Mutations in a minibinder designed against Treponema FliJ

Target, the flagellar protein FliJ from Treponema: MKRFCFSLERVRRLRAFRVRELEVELSKVLAEYGSIDTQIRSIAGEYRARMQDVAPKRGAVFSAASVSAVQDQIDVLQLRREQLLHKQAHLSFTLEQLRERYAHARRAHEALLMLEEKEKTRWREQRLRAEDRACDDLVSARVPGAPSKH

Starting design, a 73-residue minibinder: MDEVVRRVMRELRRVVRDLRRRYPGIDEEAIDELERDSRREIRLVAEDGDAEAVQEIARNAIDDLRDIARRRR

Folding the sequences together gives this model.
């Protein structure tokens, strides 16, 4: 039996591979984004602890050197947080670009699948017409001397 | 529709020429095969007479060519 062969099978495979590649890349960038988000939350906890260390307390004794040391620690935490937020904004931009590339690759692959179905339908119709002609030929051969139609 | 298809085919040829110039070590057989497949895809879509569909398929074909050129040195 003759099977349907899609004329653009190589293009279908190329586009399917591209979709899979983008899925993998999206997964990797999402994992990195989540890791940075966790680090930002950890720094927020440290920042709050250092702010409590310099908060006014009843009976507490603060030297200028002690306050200055805690303020230096707060400044370092703020710098780290700003660096991580900058990285996270960059990853957010990368994610948006990857999502758009993925959506485009998905649509291109789906368009080819629709074309494949259209070609498959045409192939089925041609096969059915060939079967109908073979059947008509057998009927005509079975009735010798049948009057011709004008 | 014939003018749309001709314009798209000219653009496709121009892109292939530009990629070969930009990437001298490109796999020329792979690019030629993909160009032939892309032209076939465009002609099949053009049978429906939808000019916007033809232009979209041409953009997809150009993206395919650029993608394979970047991967193949």
């Amino acid at each position: 039996m003759k099977r349907f062969c899609f004329s653009l099978e190589r293009v279908r495979r190329l586009r399917a591979f591209r979709v899979r590649e983008l899925e993998v890349e999206l997964s990797k960038v999402l994992a990195e984004y989540g890791s940075i988000d966790t680090q930002i939350r950890s720094i927020a906890g440290e920042y709050r602890a250092r702010m409590q260390d310099v908060a006014p307390k009843r009976g507490a004794v603060f030297s200028a050197a002690s306050v200055s040391a805690v303020q230096d620690q707060i400044d370092v935490l703020q710098l780290r947080r700003e660096q991580l937020l900058h990285k996270q904004a960059h990853l957010s931009f990368t994610l948006e670009q990857l999502r758009e590339r993925y959506a485009h690759a998905r649509r291109a692959h789906e368009a080819l699948l629709m074309l494949e179905e259209k070609e498959k339908t045409r192939w089925r119709e041609q096969r059915l017409r060939a079967e109908d002609r073979a059947c008509d030929d057998l009927v005509s051969a079975r009735v010798p001397g049948a009057p011709s139609k004008h | 529709m014939d003018e749309v298809v001709r314009r798209v085919m000219r653009e496709l040829r121009r892109v292939v020429r530009d990629l070969r110039r930009r990437y001298p070590g490109i796999d020329e057989e792979a690019i030629d095969e993909l160009e032939r497949d892309s032209r076939r895809e465009i002609r099949l879509v053009a049978e429906d007479g939808d000019a916007e569909a033809v232009q979209e398929i041409a953009r997809n074909a150009i993206d395919d060519l650029r993608d394979i050129a970047r991967r193949r040195r």

The site on FliJ is mostly helical. Its hydrophobic residues include Leu8, Val11, Leu14, Phe17, Leu112 and Leu115, and around them lie the basic Arg10, Arg15, Arg18, Lys118 and Arg122 and the acidic Glu21. The starting binder meets this surface with its second and third helices, both rich in acidic side chains. All structures and outcomes described here come from prediction, and none rests on a measurement.

1. The mutant has methionine in place of Leu44, a residue of binder helix 2 that rests against target Leu115. By the model, it is more likely to bind than the starting design, and it becomes the best design so far. Met44 also lies against Leu115, so the contacts do not explain the gain, though a longer, more flexible side chain may fit this surface better.

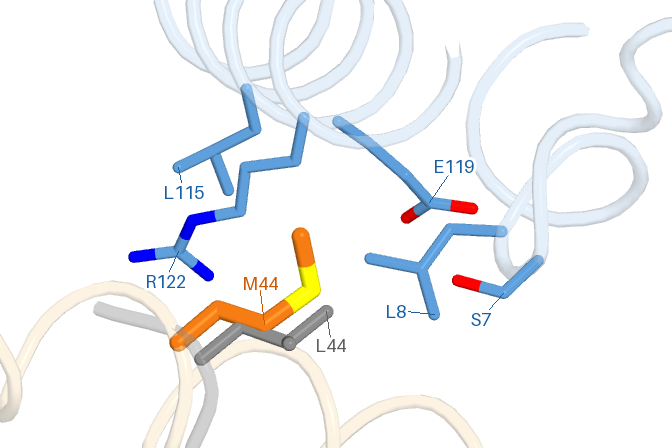
Methionine (orange) in place of binder Leu44 (gray), with target residues including Leu8, Leu115 and Glu119 in blue. Only one of the repeated predictions is pictured each time, with dashes for its possible hydrogen bonds; only those that persist from model to model count as bonds in the text.

2. Leucine is put in place of binder Arg40, which touches the target's loop residues Ser7 and Leu8. Predicted binding is far less likely than for the best design so far, and Arg40 stays. No reliable complex emerges; a purely hydrophobic side chain may be a poor partner for the polar Ser7.

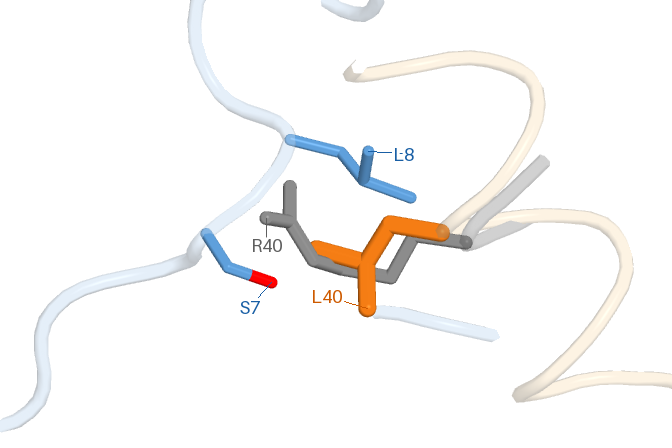
Leucine in place of binder Arg40, with target Ser7 and Leu8.

3. This mutant carries arginine in place of binder Leu34, which sits against target Leu14. The model rates it far less likely to bind, and it is dropped. Its position on FliJ is uncertain, plausibly because a long, charged side chain disrupts a hydrophobic contact near target Arg15.

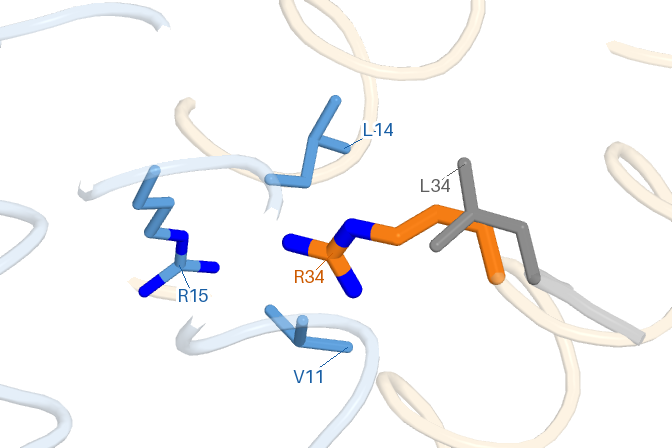
Arginine in place of binder Leu34, overlaid on the earlier design's pose, with target Val11, Leu14 and Arg15.

4. The binder receives isoleucine in place of Leu34 and arginine in place of Glu41. Leu34 contacts target Leu14, while Glu41 lies among target Leu8, Leu112 and Leu115 and forms a salt bridge with Arg15. The mutant is far less likely to bind, by the model, and neither mutation is kept. No dependable pose is found. Repulsion between Arg41 and target Arg15 is a reasonable guess, but the branched isoleucine could also contribute.

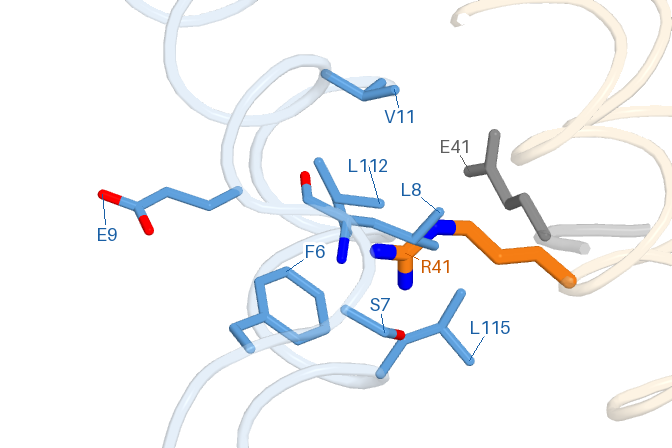
Arginine in place of binder Glu41, overlaid on the earlier pose, with target Leu8, Val11, Leu112 and Leu115.

5. On binder helix 3, phenylalanine stands in place of Asp67, the salt-bridge partner of target Arg18. The model finds this mutant more likely to bind, making it the best design so far. Phe67 lies against target Leu14, Phe17, Arg18 and Glu21, and binder Ile68 now reaches Leu14 too. Covering this hydrophobic patch and the aliphatic stems of its charged neighbours probably outweighs the lost ion pair.

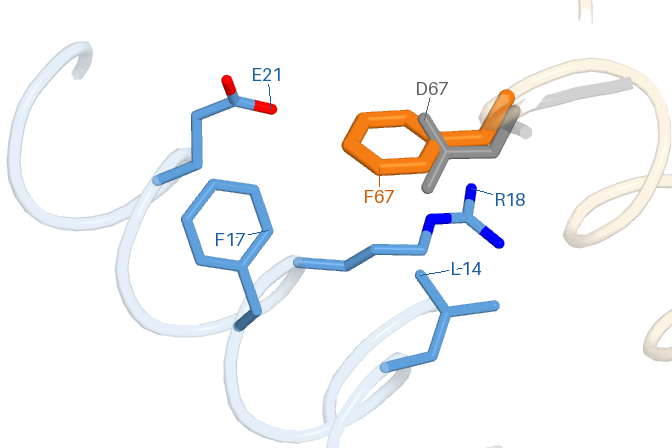
Phenylalanine in place of binder Asp67, with target Leu14, Phe17, Arg18 and Glu21.

6. Aspartate is tried in place of binder Asn60, which touches target Ala108. The predicted likelihood of binding is about the same, so Asn60 remains. Asp60 keeps the Ala108 contact and hydrogen-bonds to target His104, while binder Glu41 loses touch with target Leu115. These small changes may offset each other.

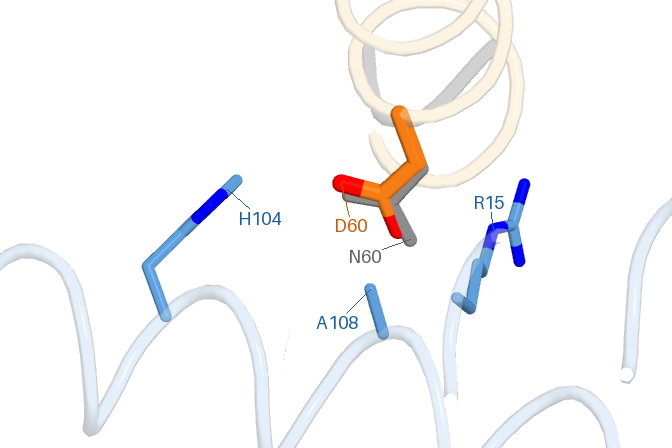
Aspartate in place of binder Asn60, with target Arg15, His104 and Ala108.

7. The mutation is aspartate in place of binder Glu41, which pairs with target Arg15 and contacts Leu8, Leu112 and Leu115. Binding becomes far less likely in the model, and Glu41 is retained. The binder cannot be placed with confidence. Charge alone is evidently insufficient: the shorter side chain may hold its carboxylate among the leucines, poorly placed to reach Arg15.

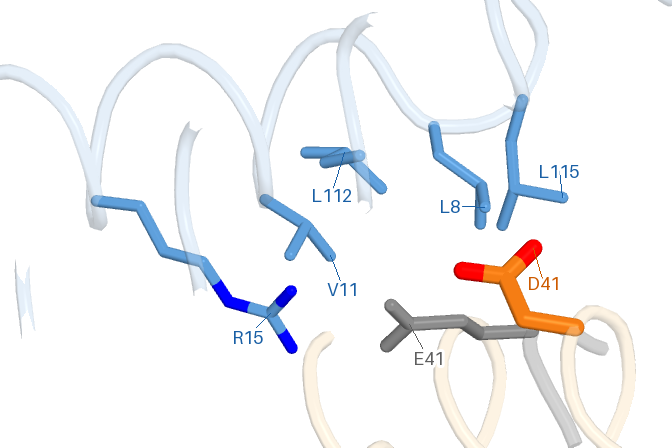
Aspartate in place of binder Glu41, overlaid on the earlier pose, with target Leu8, Arg15, Leu112 and Leu115.

8. This mutant combines tyrosine in place of Glu33 with tryptophan in place of Asp64. Binder Glu33 only grazes target Arg10, whereas Asp64 lies against target Leu14 and Arg15 and forms salt bridges with Arg15 and Arg18. By the model it is far less likely to bind, and it is set aside. No clear binding mode is predicted. A bulky ring between the arginines could be responsible, although neither mutation is tested alone.

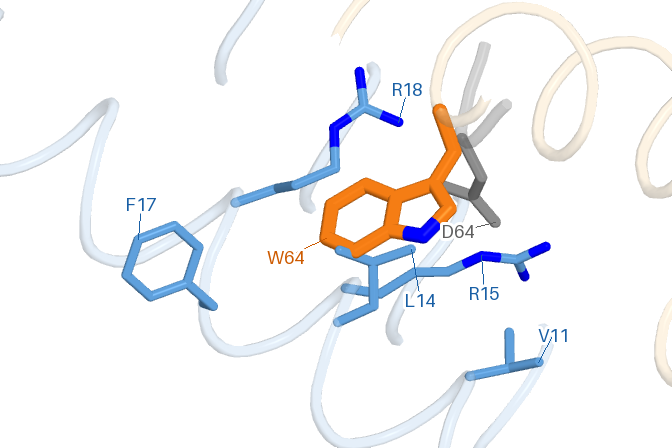
Tryptophan in place of binder Asp64, overlaid on the earlier pose, with target Leu14, Arg15 and Arg18.

9. The binder takes arginine in place of Glu41 and glutamate in place of Arg71. Glu41 pairs with target Arg15, and Arg71 pairs with target Glu21 while resting on Phe17. The model judges binding far less likely, and both original residues stay. The complex is left undefined. Each reversal would set like charges together, so either or both may be at fault.

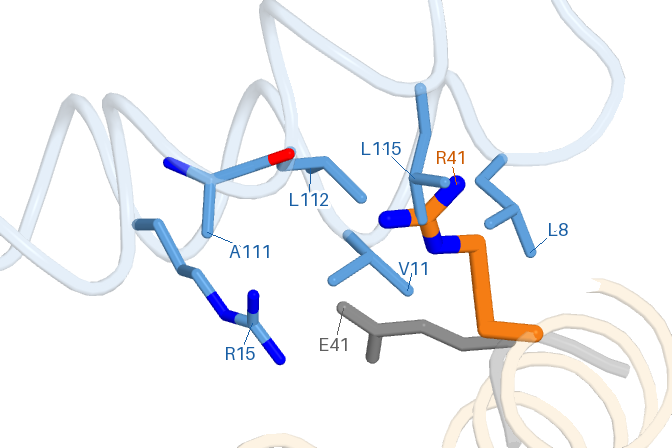
Arginine in place of binder Glu41, overlaid on the earlier pose, with target Leu8, Arg15, Leu112 and Leu115.

10. Histidine goes in place of binder Arg40, the neighbour of target Ser7 and Leu8. This mutant is about as likely to bind, by the model, as the best design so far, and is not adopted. His40 hydrogen-bonds to Ser7 and still touches Leu8. Set beside the leucine result, this suggests that the position needs polar character more than arginine itself.

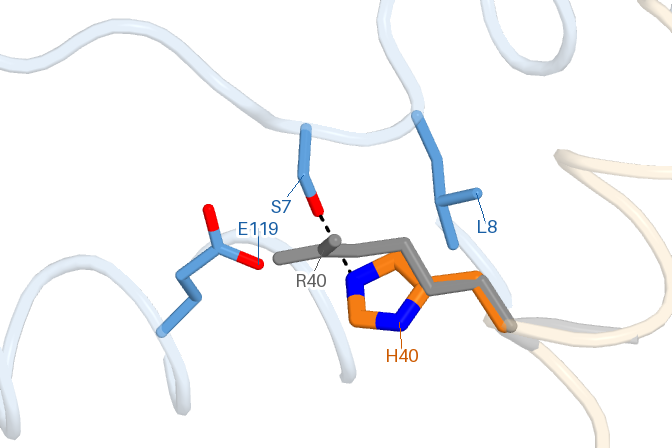
Histidine in place of binder Arg40, with target Ser7, Leu8 and Glu119.

11. The mutations are tryptophan in place of binder Glu33, which brushes target Arg10, and glycine in place of binder Glu41, which engages target Arg15 and the nearby leucines. Predicted binding is neither clearly more nor less likely, and neither is carried forward. Trp33 covers target Arg10 and Val11, Gly41 scarcely reaches target Leu8, and binder Arg36 comes near the like-charged Arg10. The new packing may compensate for the lost glutamate, and having no side chain at 41 may cost less than having a misplaced charge.

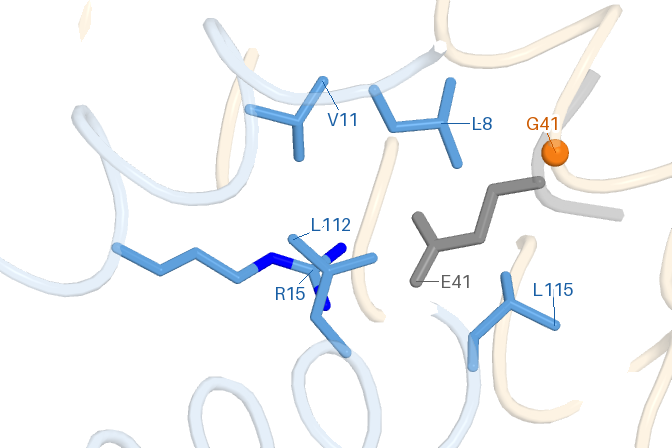
Glycine in place of binder Glu41, with target Leu8, Arg15, Leu112 and Leu115.

12. Here the binder has tyrosine in place of Asp48, which forms a salt bridge with target Lys118, and glutamine in place of Asp63, which hydrogen-bonds to target His104. The model makes this mutant less likely to bind, and it is discarded. Tyr48 contacts target Leu115 and Lys118 and hydrogen-bonds to Glu119 and Arg122, but Gln63 hardly meets His104. Binder Met44 gains contact with target Glu119, while binder Glu41 loses Leu115. The added contacts may not repay the lost salt bridge and hydrogen bond, though the two mutations cannot be separated.

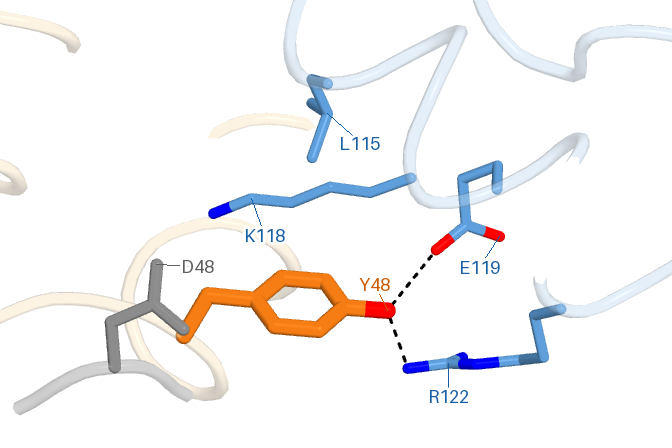
Tyrosine in place of binder Asp48, with target Leu115, Lys118, Glu119 and Arg122.

13. Isoleucine is introduced in place of binder Asp37, which lies against target Leu8 and Val11 and pairs with Arg10. The result is far less likely to bind, by the model, so Asp37 stays. No trustworthy pose is obtained. Isoleucine cannot form the salt bridge, and its branched side chain may crowd the neighbouring target residues.

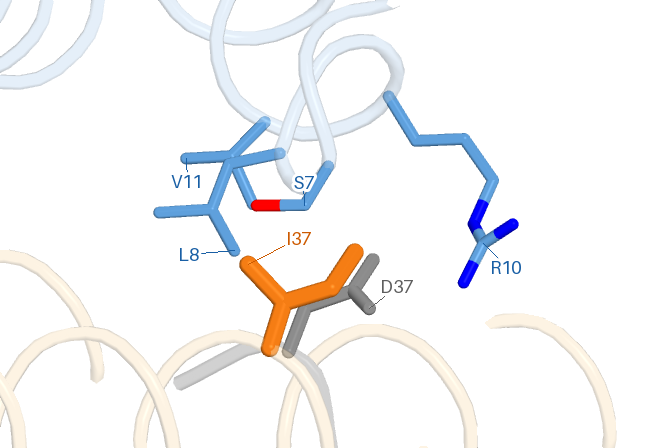
Isoleucine in place of binder Asp37, overlaid on the earlier pose, with target Leu8, Arg10 and Val11.

14. The mutant has glutamate in place of binder Phe67, whose ring spans target Leu14, Phe17, Arg18 and Glu21. Binding is less likely in the model, and Phe67 is kept. Glu67 touches Arg18 but sits near the like-charged Glu21. Binder Ile68 also loses target Leu14, and binder Met44 loses target Leu8. As with the original aspartate, an acid seems to suit this patch less well than a ring.

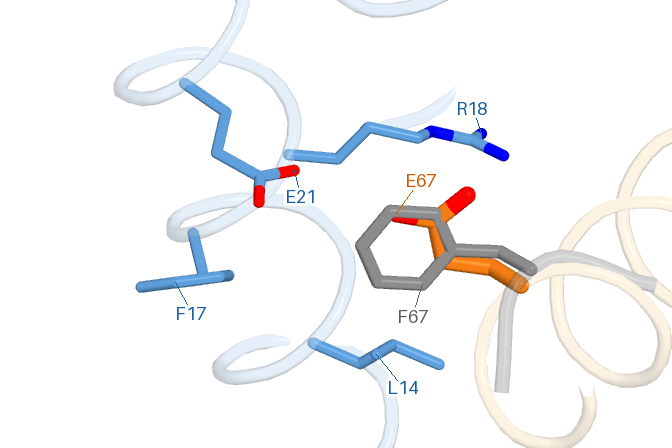
Glutamate in place of binder Phe67, with target Leu14, Phe17, Arg18 and Glu21.

15. Glutamine in place of Glu33 comes together with serine in place of Asp63. Binder Glu33 makes only marginal contact with target Arg10, and Asp63 hydrogen-bonds to target His104. By the model, this mutant is more likely to bind, and it becomes the best design so far. Gln33 settles against Arg10, while Ser63 forms hydrogen bonds with target Arg18, including through the backbone. Neutral polar groups may fit these arginines better, but the gain cannot be assigned to either mutation.

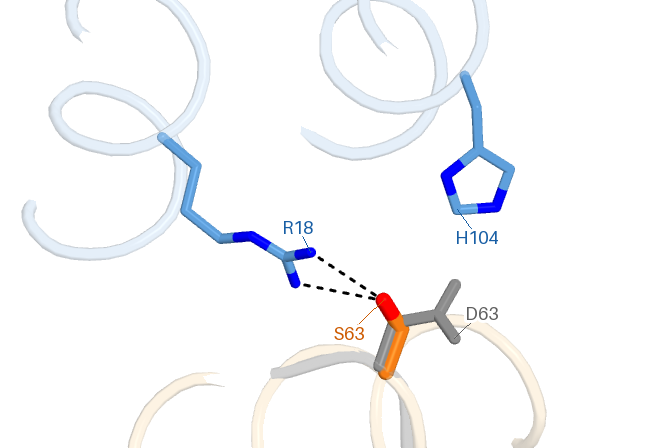
Serine in place of binder Asp63, with target Arg18 and His104.

16. The binder is given glycine in place of Glu52, which has no consistent target contact, and valine in place of Ile68, which touches target Leu14. The modelled chance of binding is essentially unchanged, and the pair is not taken up. Gly52 likewise has no lasting contact and Val68 still meets Leu14, which probably explains the tolerance.

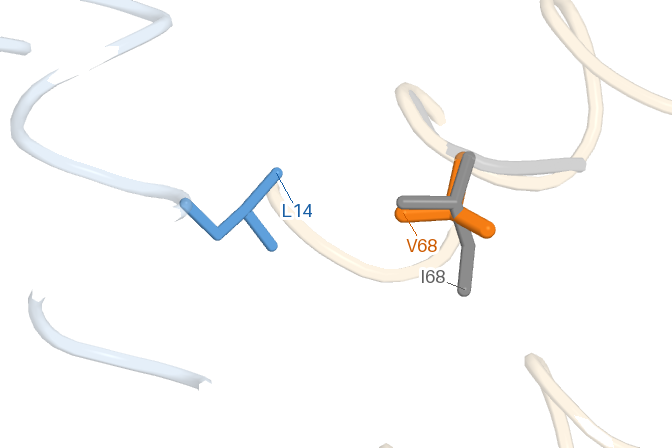
Valine in place of binder Ile68, with target Leu14.

17. This mutant has glycine in place of Arg40 and glutamate in place of Asp64. Binder Arg40 contacts target Ser7 and Leu8, while Asp64 touches target Leu14 and bridges Arg15 and Arg18. It is far less likely to bind, by the model, and is not kept. The prediction settles on no firm arrangement. Glycine removes the side chain facing the loop and may weaken the helix, while glutamate may be too long to sit between the arginines; either could account for the loss.

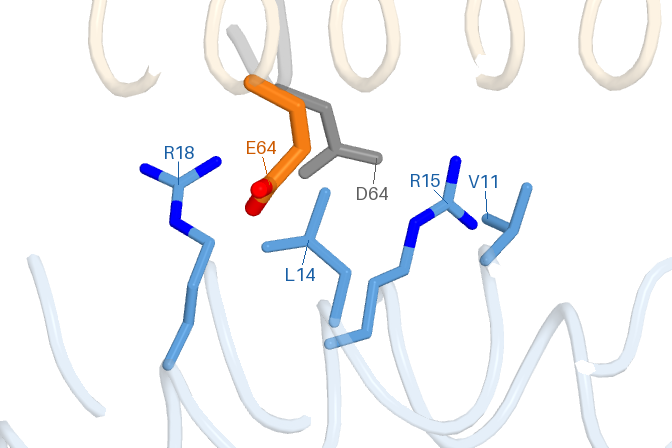
Glutamate in place of binder Asp64, overlaid on the earlier pose, with target Leu14, Arg15 and Arg18.

The best design overall is mutant 15, which differs from the start by Gln33, Met44, Ser63 and Phe67. By the model it is far more likely to bind than the starting design, and its interface is predicted with confidence.

Final design: MDEVVRRVMRELRRVVRDLRRRYPGIDEEAIDQLERDSRREIRMVAEDGDAEAVQEIARNAISDLRFIARRRR

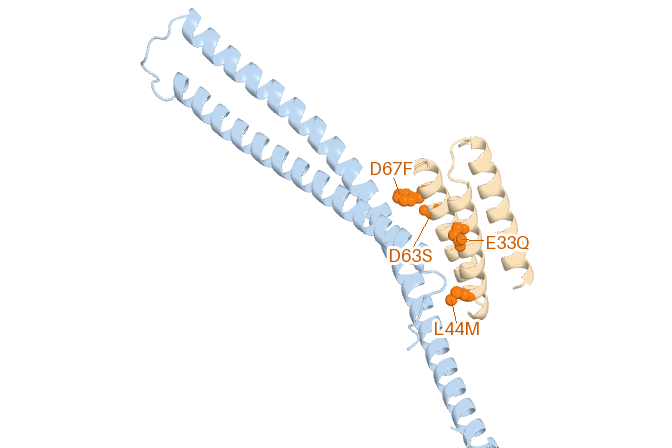
The final complex, with FliJ in pale blue, the binder in pale orange and the side chains that differ from the start as orange spheres.

The predictions favor a binder that covers the hydrophobic residues of FliJ and meets the surrounding charges with well-placed partners. On helix 2, this means Leu34 against target Leu14, Met44 against target Leu8 and Leu115, Asp37 paired with target Arg10, and Glu41 paired with target Arg15. Binder position 40 suits a polar residue such as arginine or histidine, and the acids at 47 and 48 meet target Lys118 and Arg122. On helix 3, the favored arrangement has Asp64 between target Arg15 and Arg18, an aromatic ring at 67 over target Leu14 and Phe17, isoleucine or valine at 68, and Arg71 opposite target Glu21. Neutral Gln33 and Ser63 in the binder are favored as a pair.

The binder changes to avoid, on the evidence of single mutants, are arginine at 34, isoleucine at 37, leucine at 40, a shortened acid at 41 and an acid at 67. Reversed charges at 41 and 71 and larger residues at 64 are also disfavored by the predictions, though these are seen only in double mutants.